# An antibody Fv against an ArnR1-like winged helix-turn-helix domain

The binder covered a largely helical surface on an ArnR1-like winged helix-turn-helix domain-containing protein from Metallosphaera. This surface took in the start of the chain, the first helix and the long C-terminal helix, mixing charged and nonpolar side chains. All structures and binding outcomes here were computed, not measured.

Target: MKSRRTSIEIVADILEVVSSGSGSKSSVMKNANLSEGLAGKYLDILRSKGLIDYVEGSYKLTEKGRQMLANFREIRKLELRLNELLNSTISQLS

Starting Fv: VH: QVQLKESGPGLVAPSQSLSITCTVSGFVLTSYNDNWIRQPPGKGLEWLGMIESDGSTTYNSALKSRLSITKDNSKSQVFLKMNSLQTDDTARYYCARVVAGLFFRHEFVYWGQGTLVTVSA VL: DIQMTQTTSSLSASLGDRVTISCRASHDIFGNLNWYQQKPDGTLKLLIYYANYLMSGVPSRFSGSGSGTDYSLTISNLEQEDVATYFCQQGYSSPVTFGGGTKLEIK

HC and LC denote the binder's heavy and light chains, each numbered sequentially rather than by an antibody scheme.

Trial 1. HC L102R replaced a CDR-H3 leucine that lay against target I8 and I75 and hydrogen-bonded to E79 through its backbone. Bearing this replacement, the binder was predicted to bind less strongly. Arginine kept the hydrogen bond but lost both isoleucine contacts, probably because its charged end suited that nonpolar patch poorly.

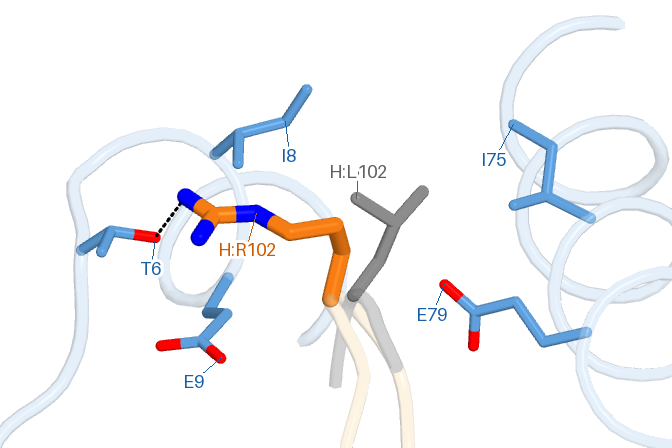
HC L102R with target I8, I75 and E79, showing the old side chain in gray, the new one in orange and target residues in blue. These views use one predicted model apiece and draw its polar contacts as dashes; some don't hold up in repeat predictions, and the text doesn't count them.

Trial 2. HC V99G removed a CDR-H3 side chain that rested on target L80 and N83, at a position whose backbone hydrogen-bonded to R76. Carrying V99G, the modelled complex appeared far less stable than the best design so far. No reliable pose emerged. Glycine may have both left a cavity and loosened the loop.

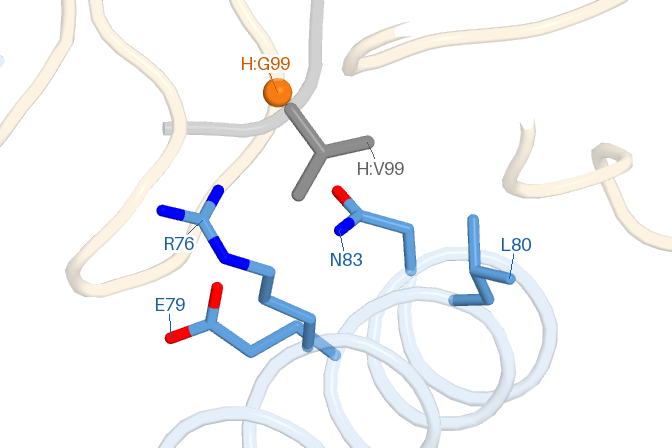
HC V99G with target R76, E79, L80 and N83.

Trial 3. HC F27E in CDR-H1 came with HC G101R in CDR-H3. The phenylalanine had grazed target N87, and the glycine R76 and E79. Together they greatly impaired predicted binding, and the binder could not be placed with confidence. Arginine may have crowded a tight spot, but the two effects could not be separated.

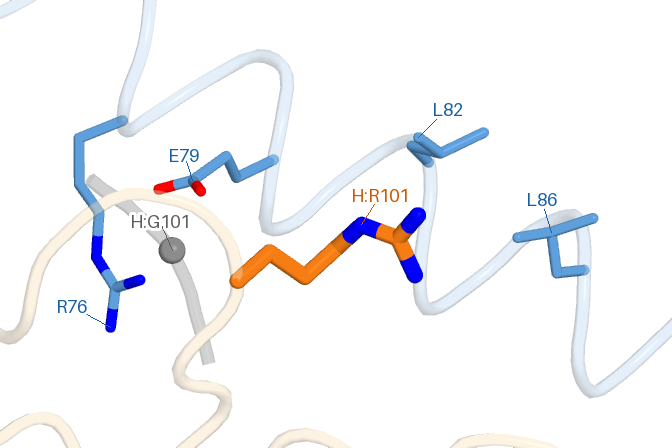
HC G101R with target R76, E79, L82 and L86.

Trial 4. HC F27P changed the same CDR-H1 residue, with its faint contact to target N87. The replacement left predicted affinity about unchanged. Proline settled against N87 and I90, while HC F103 lost contact with target I8. An aromatic ring appeared unnecessary at this position.

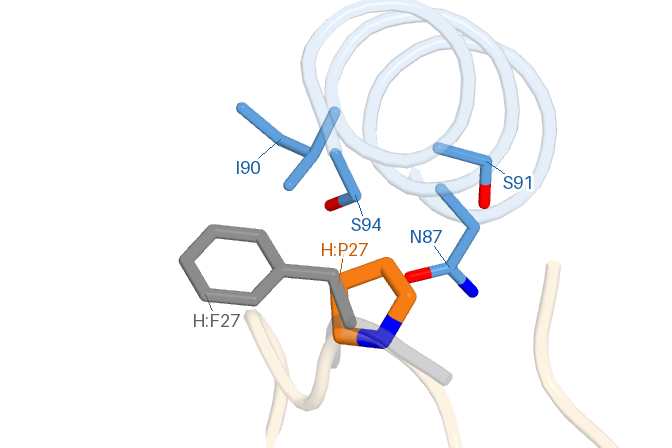
HC F27P with target N87, I90, S91 and S94.

Trial 5. HC Y110R replaced a CDR-H3 tyrosine hydrogen-bonded to target N83 and N87. Against the target, the variant was predicted to perform on par with the best design so far. Arginine found no steady partner, and HC V2 also left N87. These contacts probably contributed little, since water competes well for exposed polar groups.

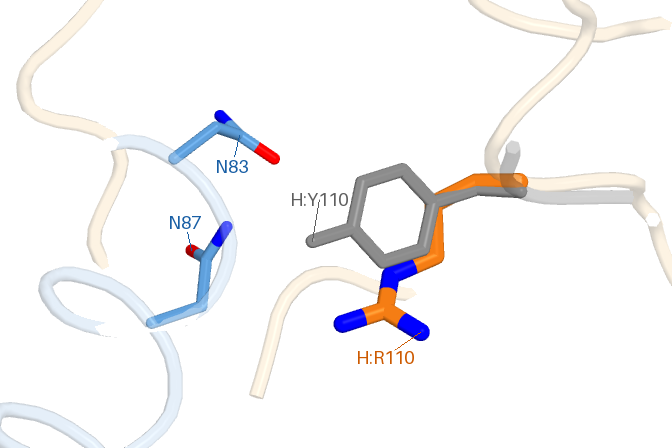
HC Y110R with target N83 and N87.

Trial 6. LC Y53E replaced a CDR-L2 tyrosine lying against target R73 and K77. With glutamate there, the binder was predicted to bind more strongly. The new side chain stayed against K77 and formed a salt bridge with it, while LC N32 gained a hydrogen bond to target E16. A negative charge likely suited this basic stretch of helix. The replacement was carried forward.

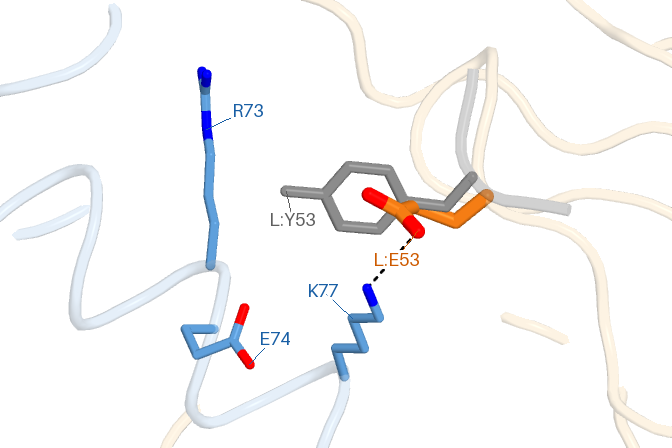
LC Y53E with target R73, E74 and K77.

Trial 7. HC T58S in CDR-H2 was paired with LC Y49K in the framework. The threonine had hydrogen-bonded to the backbone of target S3, and the tyrosine had covered K77 and L80. Carrying both, the modelled complex appeared far less stable, with no trustworthy pose. Serine retained a hydroxyl, so lysine beside target K77 was the likelier cause, though neither replacement was tested alone.

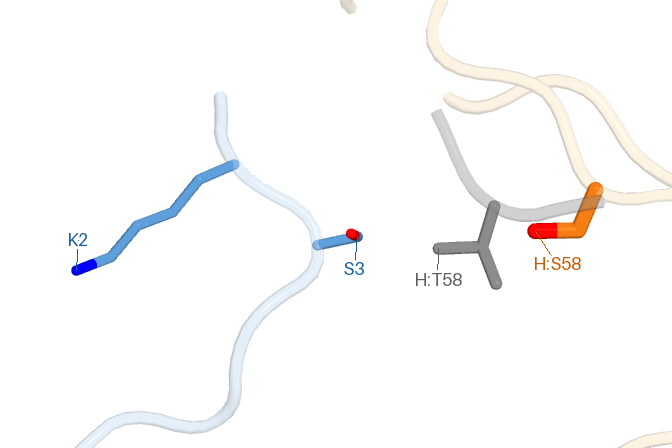
HC T58S with target K2 and S3.

Trial 8. HC S56Y enlarged a CDR-H2 serine that had no steady target contact. It made little difference to predicted binding. Tyrosine lay against target R4, HC E52 formed a salt bridge with R4, and LC N52 hydrogen-bonded to R73. However, HC R105 neared the like-charged target R76, and hydrogen bonds from LC F30 and N32 disappeared. Gains and losses may have cancelled.

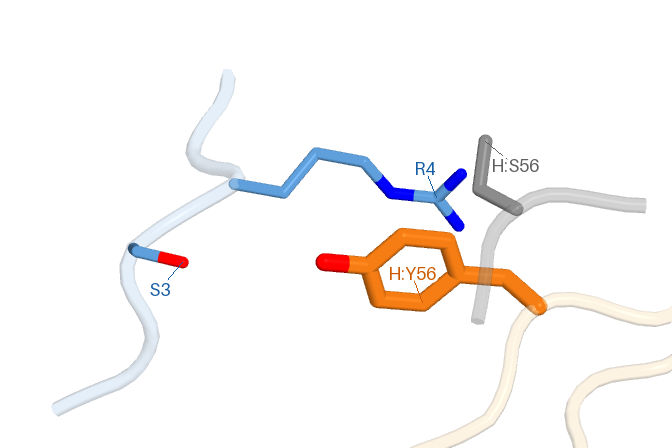
HC S56Y with target S3 and R4.

Trial 9. LC Y92K replaced a CDR-L3 tyrosine that touched target N31 and hydrogen-bonded to its backbone. This raised predicted affinity. Lysine kept that bond and added a salt bridge to target E16, although LC F30 lost its backbone hydrogen bond to R73. Matching the acidic first helix probably explained the gain, and the replacement was kept.

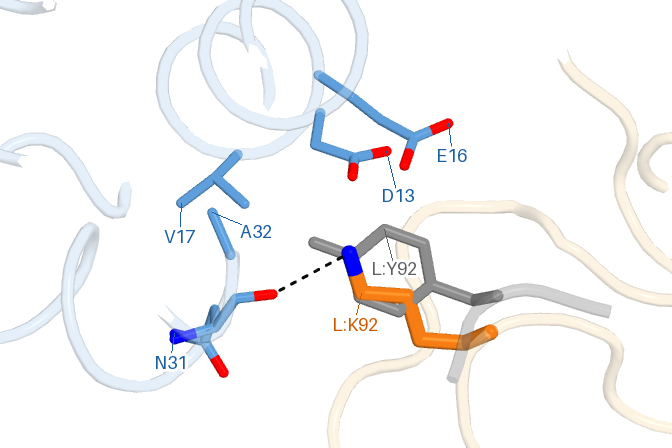
LC Y92K with target D13, E16, V17, N31 and A32.

Trial 10. HC E52P in CDR-H2 accompanied HC E107Q in CDR-H3. E52 had only brushed target K2, whereas E107 formed a salt bridge with R76. In the prediction, this variant performed far worse than the best design so far. The binder shifted, proline merely grazed target M1, glutamine held no steady contact, and HC V99 lost its bond to R76. Neutralizing E107 was a plausible cause, but proline could also have distorted its loop.

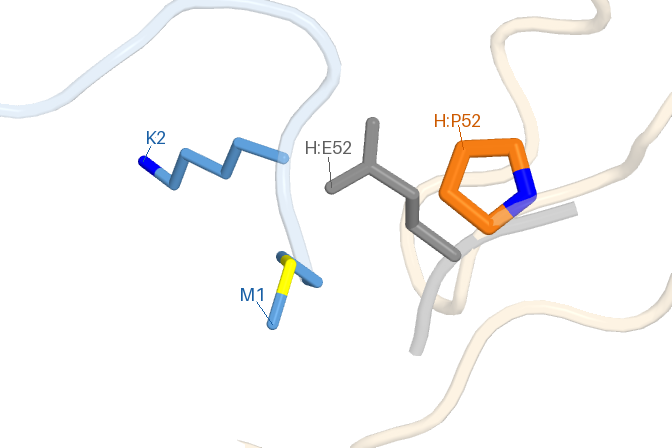
HC E52P with target M1 and K2.

Trial 11. HC Y32T shortened a CDR-H1 residue that touched target N83 and hydrogen-bonded to N83 and N87. Bearing threonine, the binder was expected to bind about as strongly as before. The position lost steady target contact, and HC H106 and LC V96 came away from target M1. As with HC Y110, the bonds to these asparagines seemed dispensable.

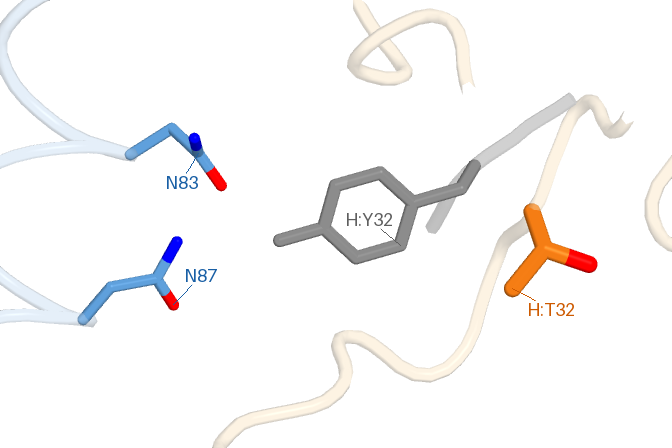
HC Y32T with target N83 and N87.

Trial 12. HC S56Y in CDR-H2 returned alongside HC F104V in CDR-H3; neither old residue had steady target contact. Carrying the pair, the modelled complex appeared more stable, and both were kept. Valine rested on target R76 and tyrosine on R4. HC E52 and D54 formed salt bridges with R4, although HC L102 left target I75. Since S56Y alone had been neutral in an earlier design, the smaller valine may have helped the loops settle, but it was never tested separately.

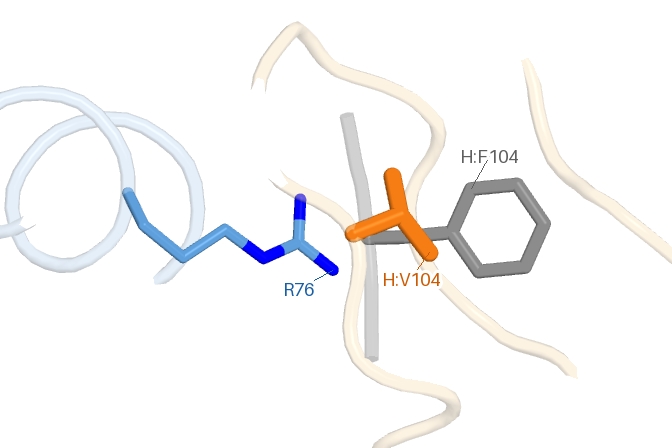
HC F104V with target R76.

Trial 13. HC V28T in CDR-H1 was combined with LC Y49R in the framework. The valine had contacted target L86, N87 and I90, with a backbone hydrogen bond to N87, and the tyrosine had covered K77 and L80. The pair severely impaired predicted binding. The pose shifted and threonine made no steady contact. Arginine still reached L80 but sat close to target R76, suggesting charge repulsion, though its effect was not isolated.

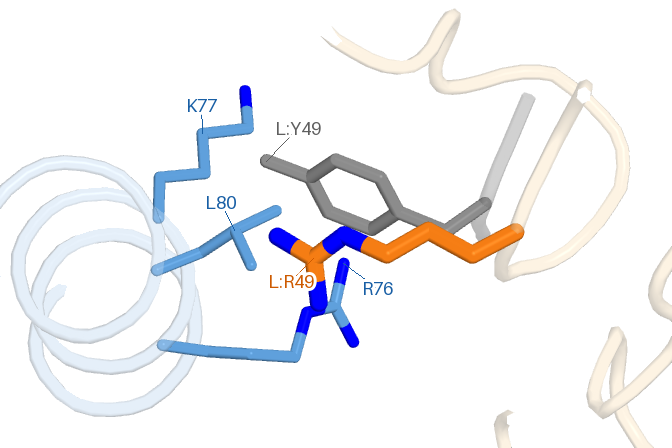
LC Y49R with target R76, K77 and L80.

Trial 14. HC V28I lengthened the same CDR-H1 valine beside target L86, N87 and I90. Predicted affinity stayed about level. Isoleucine held no steady contact, while HC F103 gained one with target L69. The valine's contacts thus seemed expendable, which pointed toward LC Y49R as the larger problem in the previous trial.

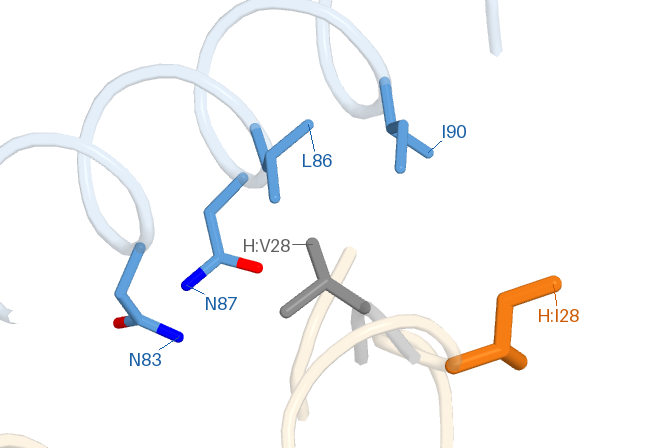
HC V28I with target N83, L86, N87 and I90.

Trial 15. HC G101K replaced the CDR-H3 glycine that skimmed target E9, R76 and E79. This variant was predicted to perform far worse than the best design so far. Lysine scarcely touched R76 and E79 and formed no salt bridge. HC F103 and V104 gained contacts with target E9, while HC V2 and V28 lost contacts along the C-terminal helix. The loop may have needed glycine's small size or backbone freedom, consistent with the earlier variant containing G101R.

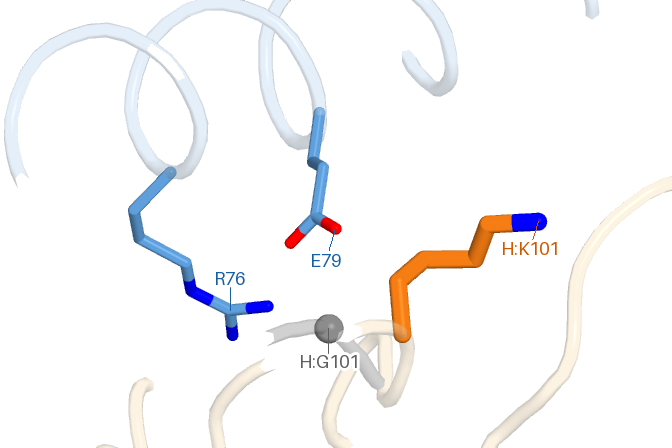
HC G101K with target R76 and E79.

Trial 16. HC F103W in CDR-H3 was paired with LC S56H in CDR-L2. The phenylalanine had lain against target A12, E16, F72 and R73, and the serine had hydrogen-bonded to E84. Bearing both, the binder had essentially unchanged predicted strength. Tryptophan traded R73 for L69 and hydrogen-bonded to D13, while histidine touched E84 and hydrogen-bonded to R81. Lost hydrogen bonds to target M1 and S3 may have offset these gains.

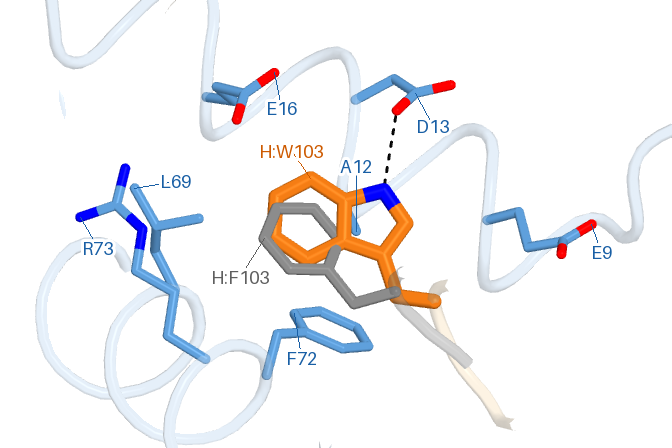
HC F103W with target A12, D13, E16, L69, F72 and R73.

The best design overall came from trial 12 and carried HC S56Y and F104V with LC Y53E and Y92K. It was predicted to bind far better than the starting Fv, with a confidently modelled interface.

Final Fv: VH: QVQLKESGPGLVAPSQSLSITCTVSGFVLTSYNDNWIRQPPGKGLEWLGMIESDGYTTYNSALKSRLSITKDNSKSQVFLKMNSLQTDDTARYYCARVVAGLFVRHEFVYWGQGTLVTVSA VL: DIQMTQTTSSLSASLGDRVTISCRASHDIFGNLNWYQQKPDGTLKLLIYYANELMSGVPSRFSGSGSGTDYSLTISNLEQEDVATYFCQQGKSSPVTFGGGTKLEIK

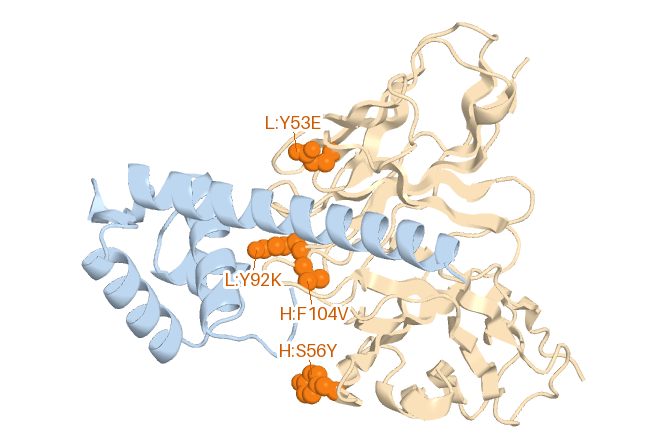
The final complex, with the target in pale blue, the binder in pale orange and side chains differing from the start as orange spheres.

The predictions favored a CDR-H3 fitted closely against the target's helices, with valine at HC 99 against target L80, glycine at HC 101, leucine rather than arginine at HC 102, and an aromatic ring at HC 103 beside target A12 and F72. Around this core they favored complementary charges: glutamate at LC 53 for target K77 and lysine at LC 92 for target E16. Evidence from paired replacements also supported glutamate at HC 107 for target R76, tyrosine at LC 49 over target K77 and L80, and HC Y56 together with V104, against target R4 and R76 respectively.

The changes to avoid were removing the HC V99 side chain, putting long basic residues at HC 101 or 102 and, probably, placing positive charge at LC 49. Contacts from HC 28, 32 and 110 to target N83 through I90 could be lost one residue at a time with little predicted cost, and added contacts alone did not guarantee stronger predicted binding.